Client: The target is the PTS system fructose-specific EIIABC component.

Target sequence: MNLFDVISPERVMILESASKAGVLRELTNLLTATGIVANPGELERLILEREALMSTGIGLGIAVPHARIAGLSTSCIAFGISPEGIRDYESIDGSPVRIVAMIITGTQRQREYIELLSSLARLFKDESTRERVLSARTTKELWETLMHEQSGLLA

Starting minibinder: MSKEERMERLIDELARAYLRDFPDPRLPPAFQKLVEMAVHDIAESSGVSEEEVIAKLRRRIEELRRQ

The predicted pose of the binder on its target:
């Protein structure tokens, strides 16, 4: 499974909030606005409950908030960047979070979650890739950059 | 599929992802956190301890390395 299977132009954004709670809300609202999930309050609750068990700030400015959703027949990612950094997002290396990849999966599709984590690791292992993604100034640029970088991995 | 069979398939998938990505010396330590997150989530969904998932994961990784 690659990121082309789970990201779409409608599910990427430049984050506006400077807070963890605010950016998580922006991304859950993005998912519900595109129709993939019907109940934004329930999705937000599930994301926050999972985040409270173990922060998903993995370091290098990356966080991977996620939840499993009953009845969801697919997996998807809402992807956001905050170039100035989200400083209250606890991260293992103490750096501000700047890249947020929110993963939602159906409860019967946990294998897809594991494959998506692997795909994100391969995409963002190089600092230059992270820097090019963070240089996007519009959602269109962000989408195009992600697709360009992902295409390089599929070769 | 039984709960145990589902867990073992998830651990196999994680082991294969681990071997594909973690032998690369350029992989930053941050990406080990992704494995820890997956272990936590598999343990929670399977109703077993993280220690059990880690033990099974290590065994599967060793098995795959010998192939």
């Amino acid at each position: 499974m690659n990121l082309f299977d789970v990201i779409s132009p409608e599910r990427v954004m430049i984050l506006e909030s400077a807070s963890k709670a605010g950016v998580l809300r922006e991304l859950t609202n993005l998912l519900t606005a595109t129709g993939i999930v019907a109940n934004p309050g329930e999705l937000e609750r599930l994301i926050l409950e999972r985040e409270a068990l173990m922060s998903t700030g993995i370091g290098l400015g990356i966080a991977v908030p996620h939840a499993r959703i009953a009845g969801l027949s697919t997996s998807c990612i809402a992807f956001g960047i905050s170039p100035e950094g989200i400083r209250d997002y606890e991260s293992i290396d103490g750096s501000p979070v700047r890249i947020v990849a929110m993963i939602i999966t159906g409860t019967q599709r946990q294998r897809e979650y594991i494959e998506l984590l692997s795909s994100l690791a391969r995409l963002f292992k190089d600092e230059s890739t992270r820097e090019r993604v963070l240089s996007a100034r519009t959602t269109k640029e962000l989408w195009e950059t992600l697709m360009h970088e992902q295409s390089g991995l599929l070769a | 599929m039984s709960k145990e069979e589902r867990m073992e398939r998830l651990i196999d998938e994680l082991a294969r992802a681990y071997l594909r990505d973690f032998p690369d010396p350029r992989l930053p330590p941050a990406f080990q956190k992704l494995v820890e997150m997956a272990v936590h989530d598999i343990a929670e969904s399977s109703g077993v301890s993280e220690e059990e998932v880690i033990a099974k994961l290590r065994r599967r990784i060793e098995e795959l390395r010998r192939q």

All structures and changes in binding here are computed predictions, not measurements.

What does L14M+D41N do to the binder?

Consultant: It is predicted to weaken binding greatly. Binder D41 starts with a salt bridge to target R50 and hydrogen bonds to H66, Y113 and Q110, while binder L14 rests against target I114. Losing the charge at 41 may matter, but the variant has no reliable pose to inspect.

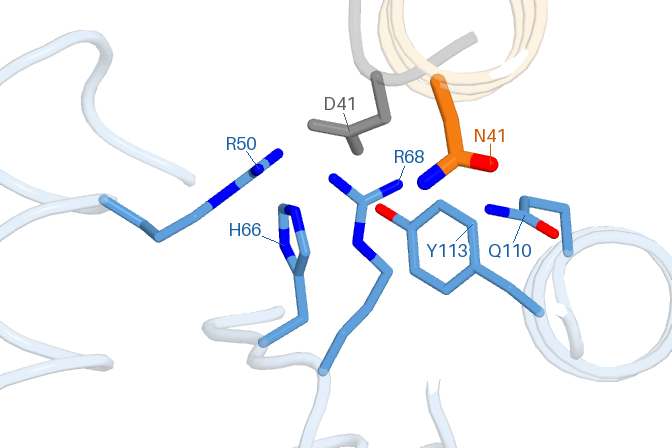
D41N is shown near target R50, H66 and Y113, with the old side chain gray, the new one orange and target residues blue. Dashes in these pictures mark polar contacts in a single prediction; the text counts only contacts that most of the models share.

Client: What about D41S+E44M on the starting design?

Consultant: A large predicted loss, again with no dependable placement. Binder E44 only grazes target L53, so I suspect the swap at 41, where serine is uncharged and shorter than aspartate. The two effects can't be separated, though.

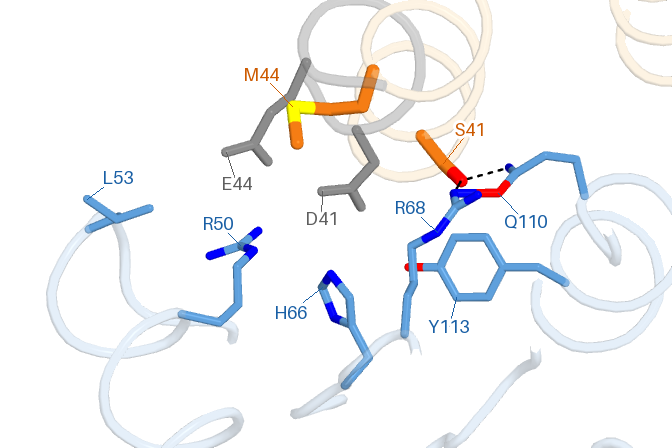
D41S+E44M is shown with target R50, L53, H66 and Y113.

Client: And L14I+M37L+D41V+E44L?

Consultant: Predicted affinity is far lower, and the pose is uncertain. Valine's side chain cannot make D41's polar bonds, and the binder residues meeting target I114 and T56, L14 and M37, change shape too. The starting design stays.

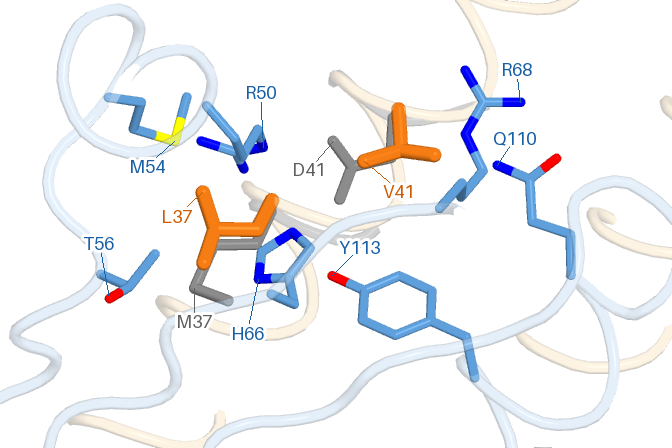
M37L+D41V is laid onto the earlier design's pose, near target R50, T56, H66 and Y113.

Client: How does R9F+D24S+P28R+L34F fare?

Consultant: It is a much poorer predicted binder. It gives up binder D24's salt bridge to target K125 and puts a positive charge at 28, which lay against that lysine. Phenylalanine might also crowd the space binder L34 occupies by target I58 and A121. Without a trustworthy pose, these remain guesses.

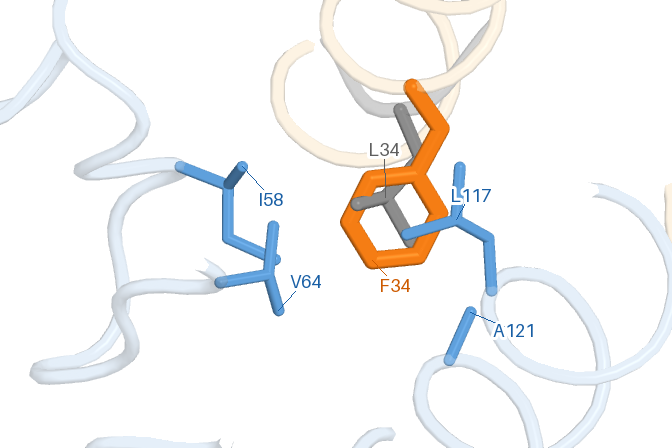
L34F is shown among target I58, V64, L117 and A121.

Client: What happens with L27D+H40K?

Consultant: Predicted binding is essentially unchanged, so neither swap is kept. Binder D27 gains a salt bridge to target K125, and K40 leans on target M54 as the histidine did. Elsewhere, binder D41 trades target R50 for R68, and binder E13 loses touch with target I114. Gains and losses may cancel.

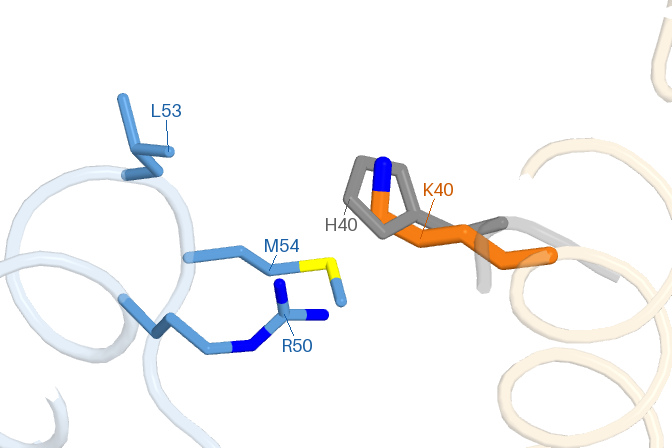
H40K is shown beside target R50, L53 and M54.

Client: What about D41N+I42P?

Consultant: Predicted affinity falls sharply, and no convincing pose emerges. Besides removing the charge at 41, this variant replaces binder I42, which contacts target I114, with a proline that probably disrupts the second helix.

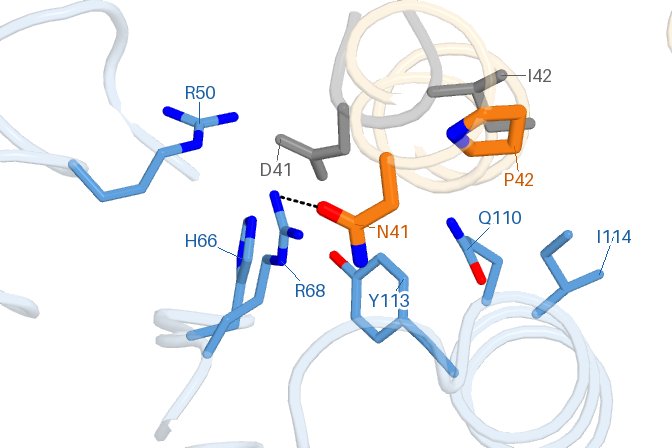
D41N+I42P is shown with target R50, H66, Y113 and I114.

Client: And P29G+D41M?

Consultant: That is predicted to strengthen binding, and it becomes the best design so far. Binder M41 exchanges aspartate's polar bonds for packing against target R68, Q110, Y113 and I114. Binder M37 shifts from target T56 to V64 and H66, while G29, in the loop, just brushes target I92. A long, flexible, nonpolar side chain seems to fill the site at 41 in a way the shorter replacements may not, although the glycine could contribute.

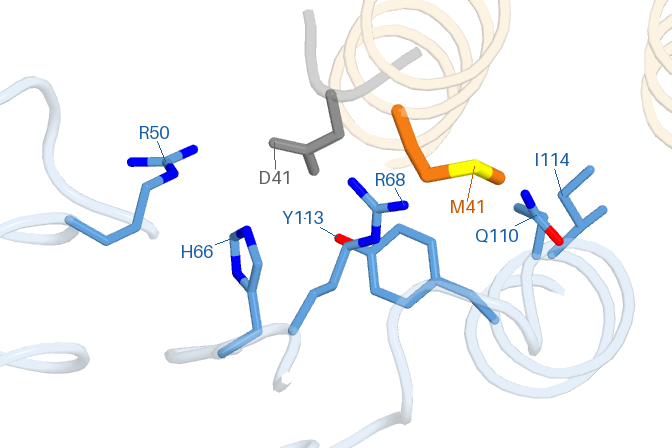
D41M is shown amid target R68, Q110, Y113 and I114.

Client: Building on that, what does L27I+S45D do?

Consultant: It brings a predicted gain, and both swaps carry forward. Binder S45 was only skimming target R68 and Q110; D45 forms a salt bridge with the first and a hydrogen bond with the second. Position 27 has no steady contact before or after, so the acid beside the arginine is the likelier cause.

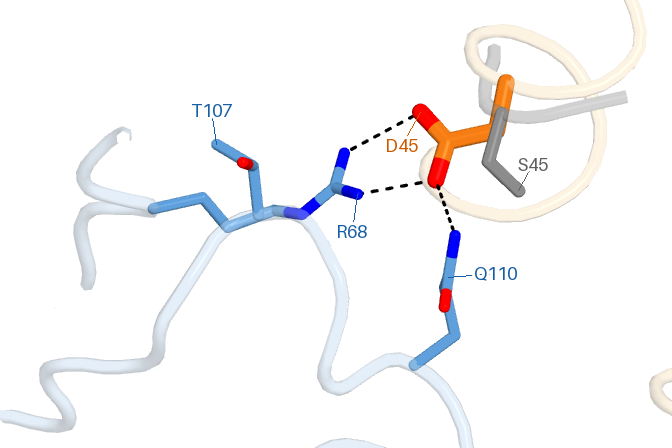
S45D is shown with target R68, T107 and Q110.

Client: How about R9E+D21V+F31E+M37I?

Consultant: A heavy predicted loss. Binder F31 was nestled against target L60, A121, F124 and K125, and glutamate makes no lasting contact with that largely nonpolar patch. Binder V21 forfeits the salt bridge to target R122 and the hydrogen bond to S118. Binder residue 37 moves from target V64, H66 and L117 to T56 and Y113, and binder E9 hardly reaches target R111. Several of these could share the blame.

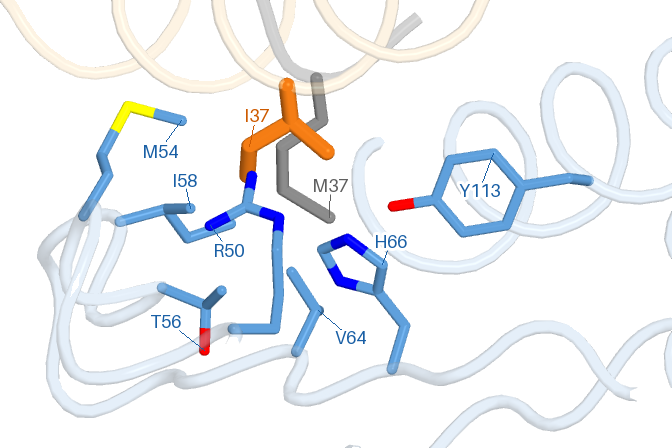
M37I is shown near target T56, V64, H66 and Y113.

Client: What comes of R6L+R9S+E13Q+P23G?

Consultant: Predicted affinity is higher, making this the best design so far. Binder R9 sat near target R111, positive against positive, whereas S9 hydrogen-bonds to it. Binder Q13 surrenders glutamate's salt bridge to R111, but bonds to its backbone, touches target I114 and no longer puts a negative charge near target E115. Relief of repulsion is a plausible explanation, since binder L6 and G23 make little or no contact, but no swap is isolated.

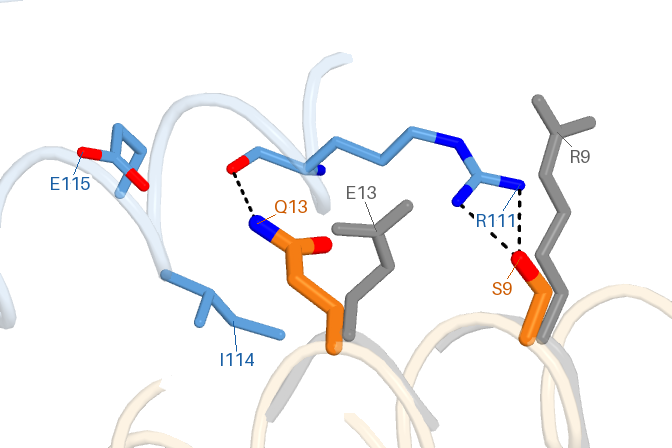
R9S+E13Q is shown with target R111, I114 and E115.

Client: And adding F22L+S49P?

Consultant: There is no real change in predicted binding, and the swaps are left out. Binder F22 touches target L117, S118 and A121, while leucine keeps only S118. Position 49 makes no steady contact either way. The contacts don't explain why the lost packing costs so little.

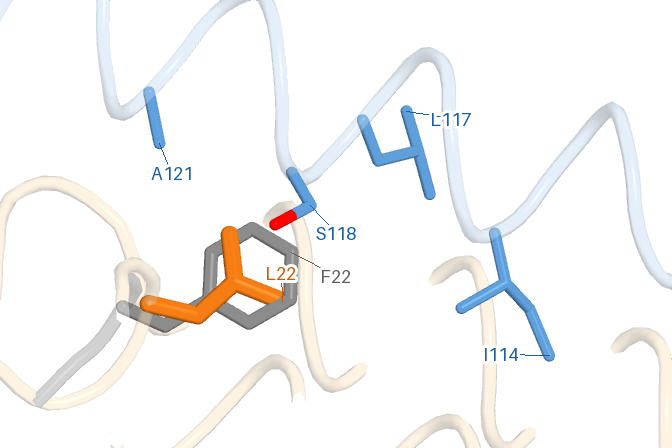
F22L is shown beside target L117, S118 and A121.

Client: What about A17S+F22L?

Consultant: Predicted affinity stays about level, so the best design so far stands. Binder S17, like the alanine, lightly touches target I114 and S118, and binder L22 again retains only S118. Together these variants suggest that the aromatic ring at 22 is dispensable.

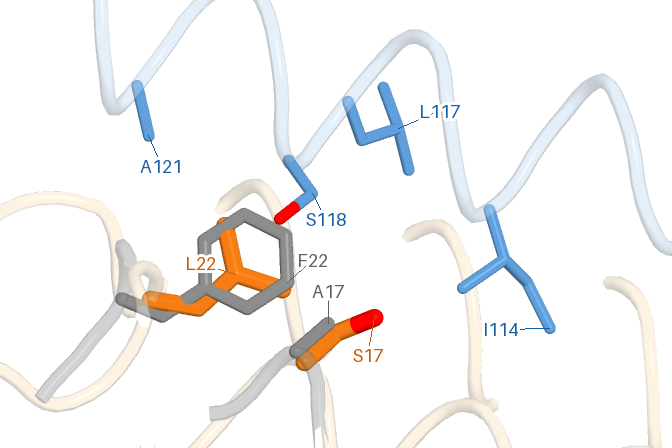
A17S+F22L is shown with target I114, L117, S118 and A121.

Client: How does L10F+Q13M+D21S+D24N do?

Consultant: It is predicted to weaken binding substantially. Removing the two binder acids removes the salt bridges to target R122 and K125, though S21 hydrogen-bonds to target S118 and R122. Binder F10 loses leucine's contact with target I114, and M13 loses the bond to target R111's backbone. The lost charge pairing may matter, but its share is unclear.

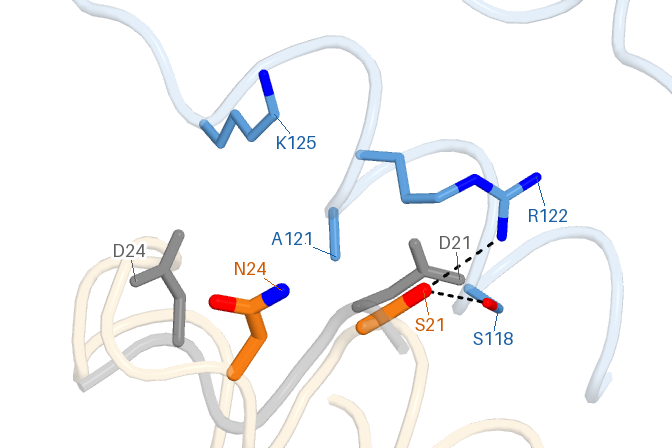
D21S+D24N is shown near target S118, R122 and K125.

Client: And L10Q+L34N?

Consultant: That makes a far poorer predicted binder. Binder L10 lay against target Q110, R111 and I114, and glutamine keeps only Q110. Binder L34 fitted against target I58, V64 and A121, while asparagine meets only L117. Both swaps put amides where leucines covered nonpolar surface, which is probably a poor exchange.

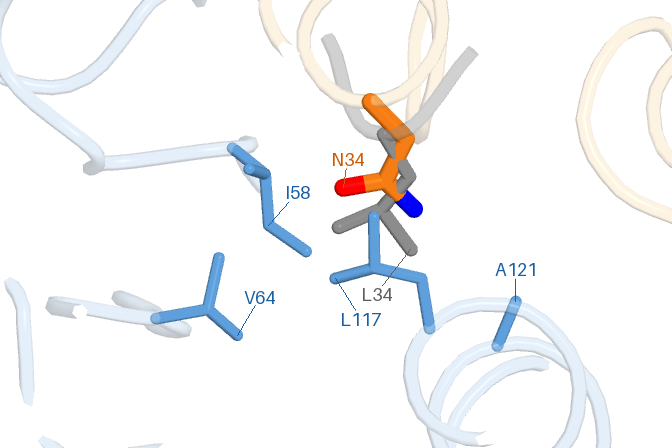
L34N is shown among target I58, V64, L117 and A121.

Client: What does L14K+R20E+D24Q+M37W do?

Consultant: Predicted affinity is much lower. With no reliable pose, I can only reason from the old contacts. The binder loses the charges that paired R20 with target E115 and D24 with target K125. It also places lysine by nonpolar target I114, and a bulky tryptophan where methionine met target V64, H66 and L117.

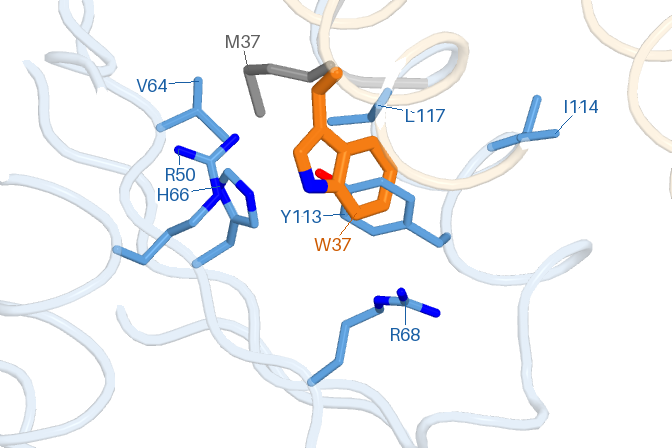
M37W is laid onto the earlier design's pose, near target V64, H66 and L117.

Client: How about L14V+M41N?

Consultant: It gives a predicted loss. Binder V14 still touches target I114. Binder N41 hydrogen-bonds to target R50, H66 and Q110 but lacks methionine's contact with I114, and binder L34 and M37 lose some packing too. The new bonds apparently don't repay that, although the smaller valine may play a part.

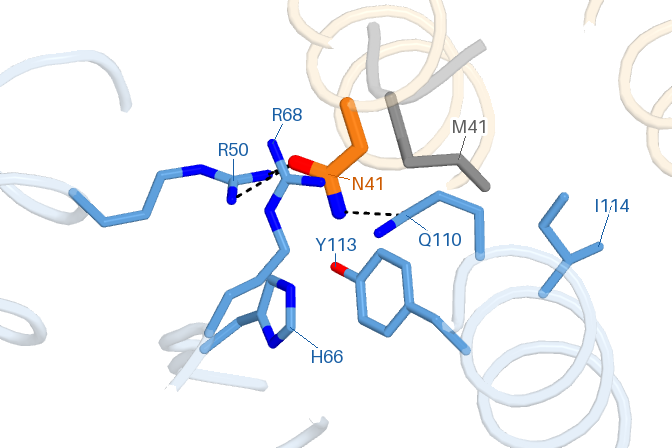
M41N is shown with target R50, H66, Q110 and I114.

Client: Which design is best overall?

Consultant: The one carrying R6L+R9S+E13Q+P23G+L27I+P29G+D41M+S45D. It is a far better predicted binder than the start, with a confidently modelled interface.

Final sequence: MSKEELMESLIDQLARAYLRDFGDPRIPGAFQKLVEMAVHMIAEDSGVSEEEVIAKLRRRIEELRRQ

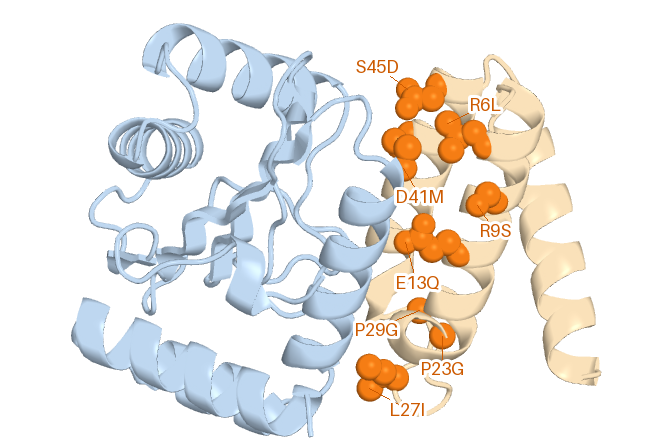
The final complex is shown with the target pale blue, the binder pale orange and side chains that differ from the start as orange spheres.

Client: So what does this target want from a binder?

Consultant: The predictions favor a nonpolar core: binder L10 and L14 on target I114, F31 and L34 around target I58 and A121, M37 on target V64 and L117, and a long, flexible M41 against target Y113 and I114. Around it, they favor acids at binder 21, 24 and 45, facing target R122, K125 and R68, and neutral hydrogen-bonding residues at 9 and 13, beside target R111. Binder position 22 appears to accept phenylalanine or leucine.

Because the swaps come in groups, each preference is an inference. With that caution, the predictions argue against polar or charged residues in the core, short replacements at 41, proline within the second helix, and stripping the acids that face target R122 and K125.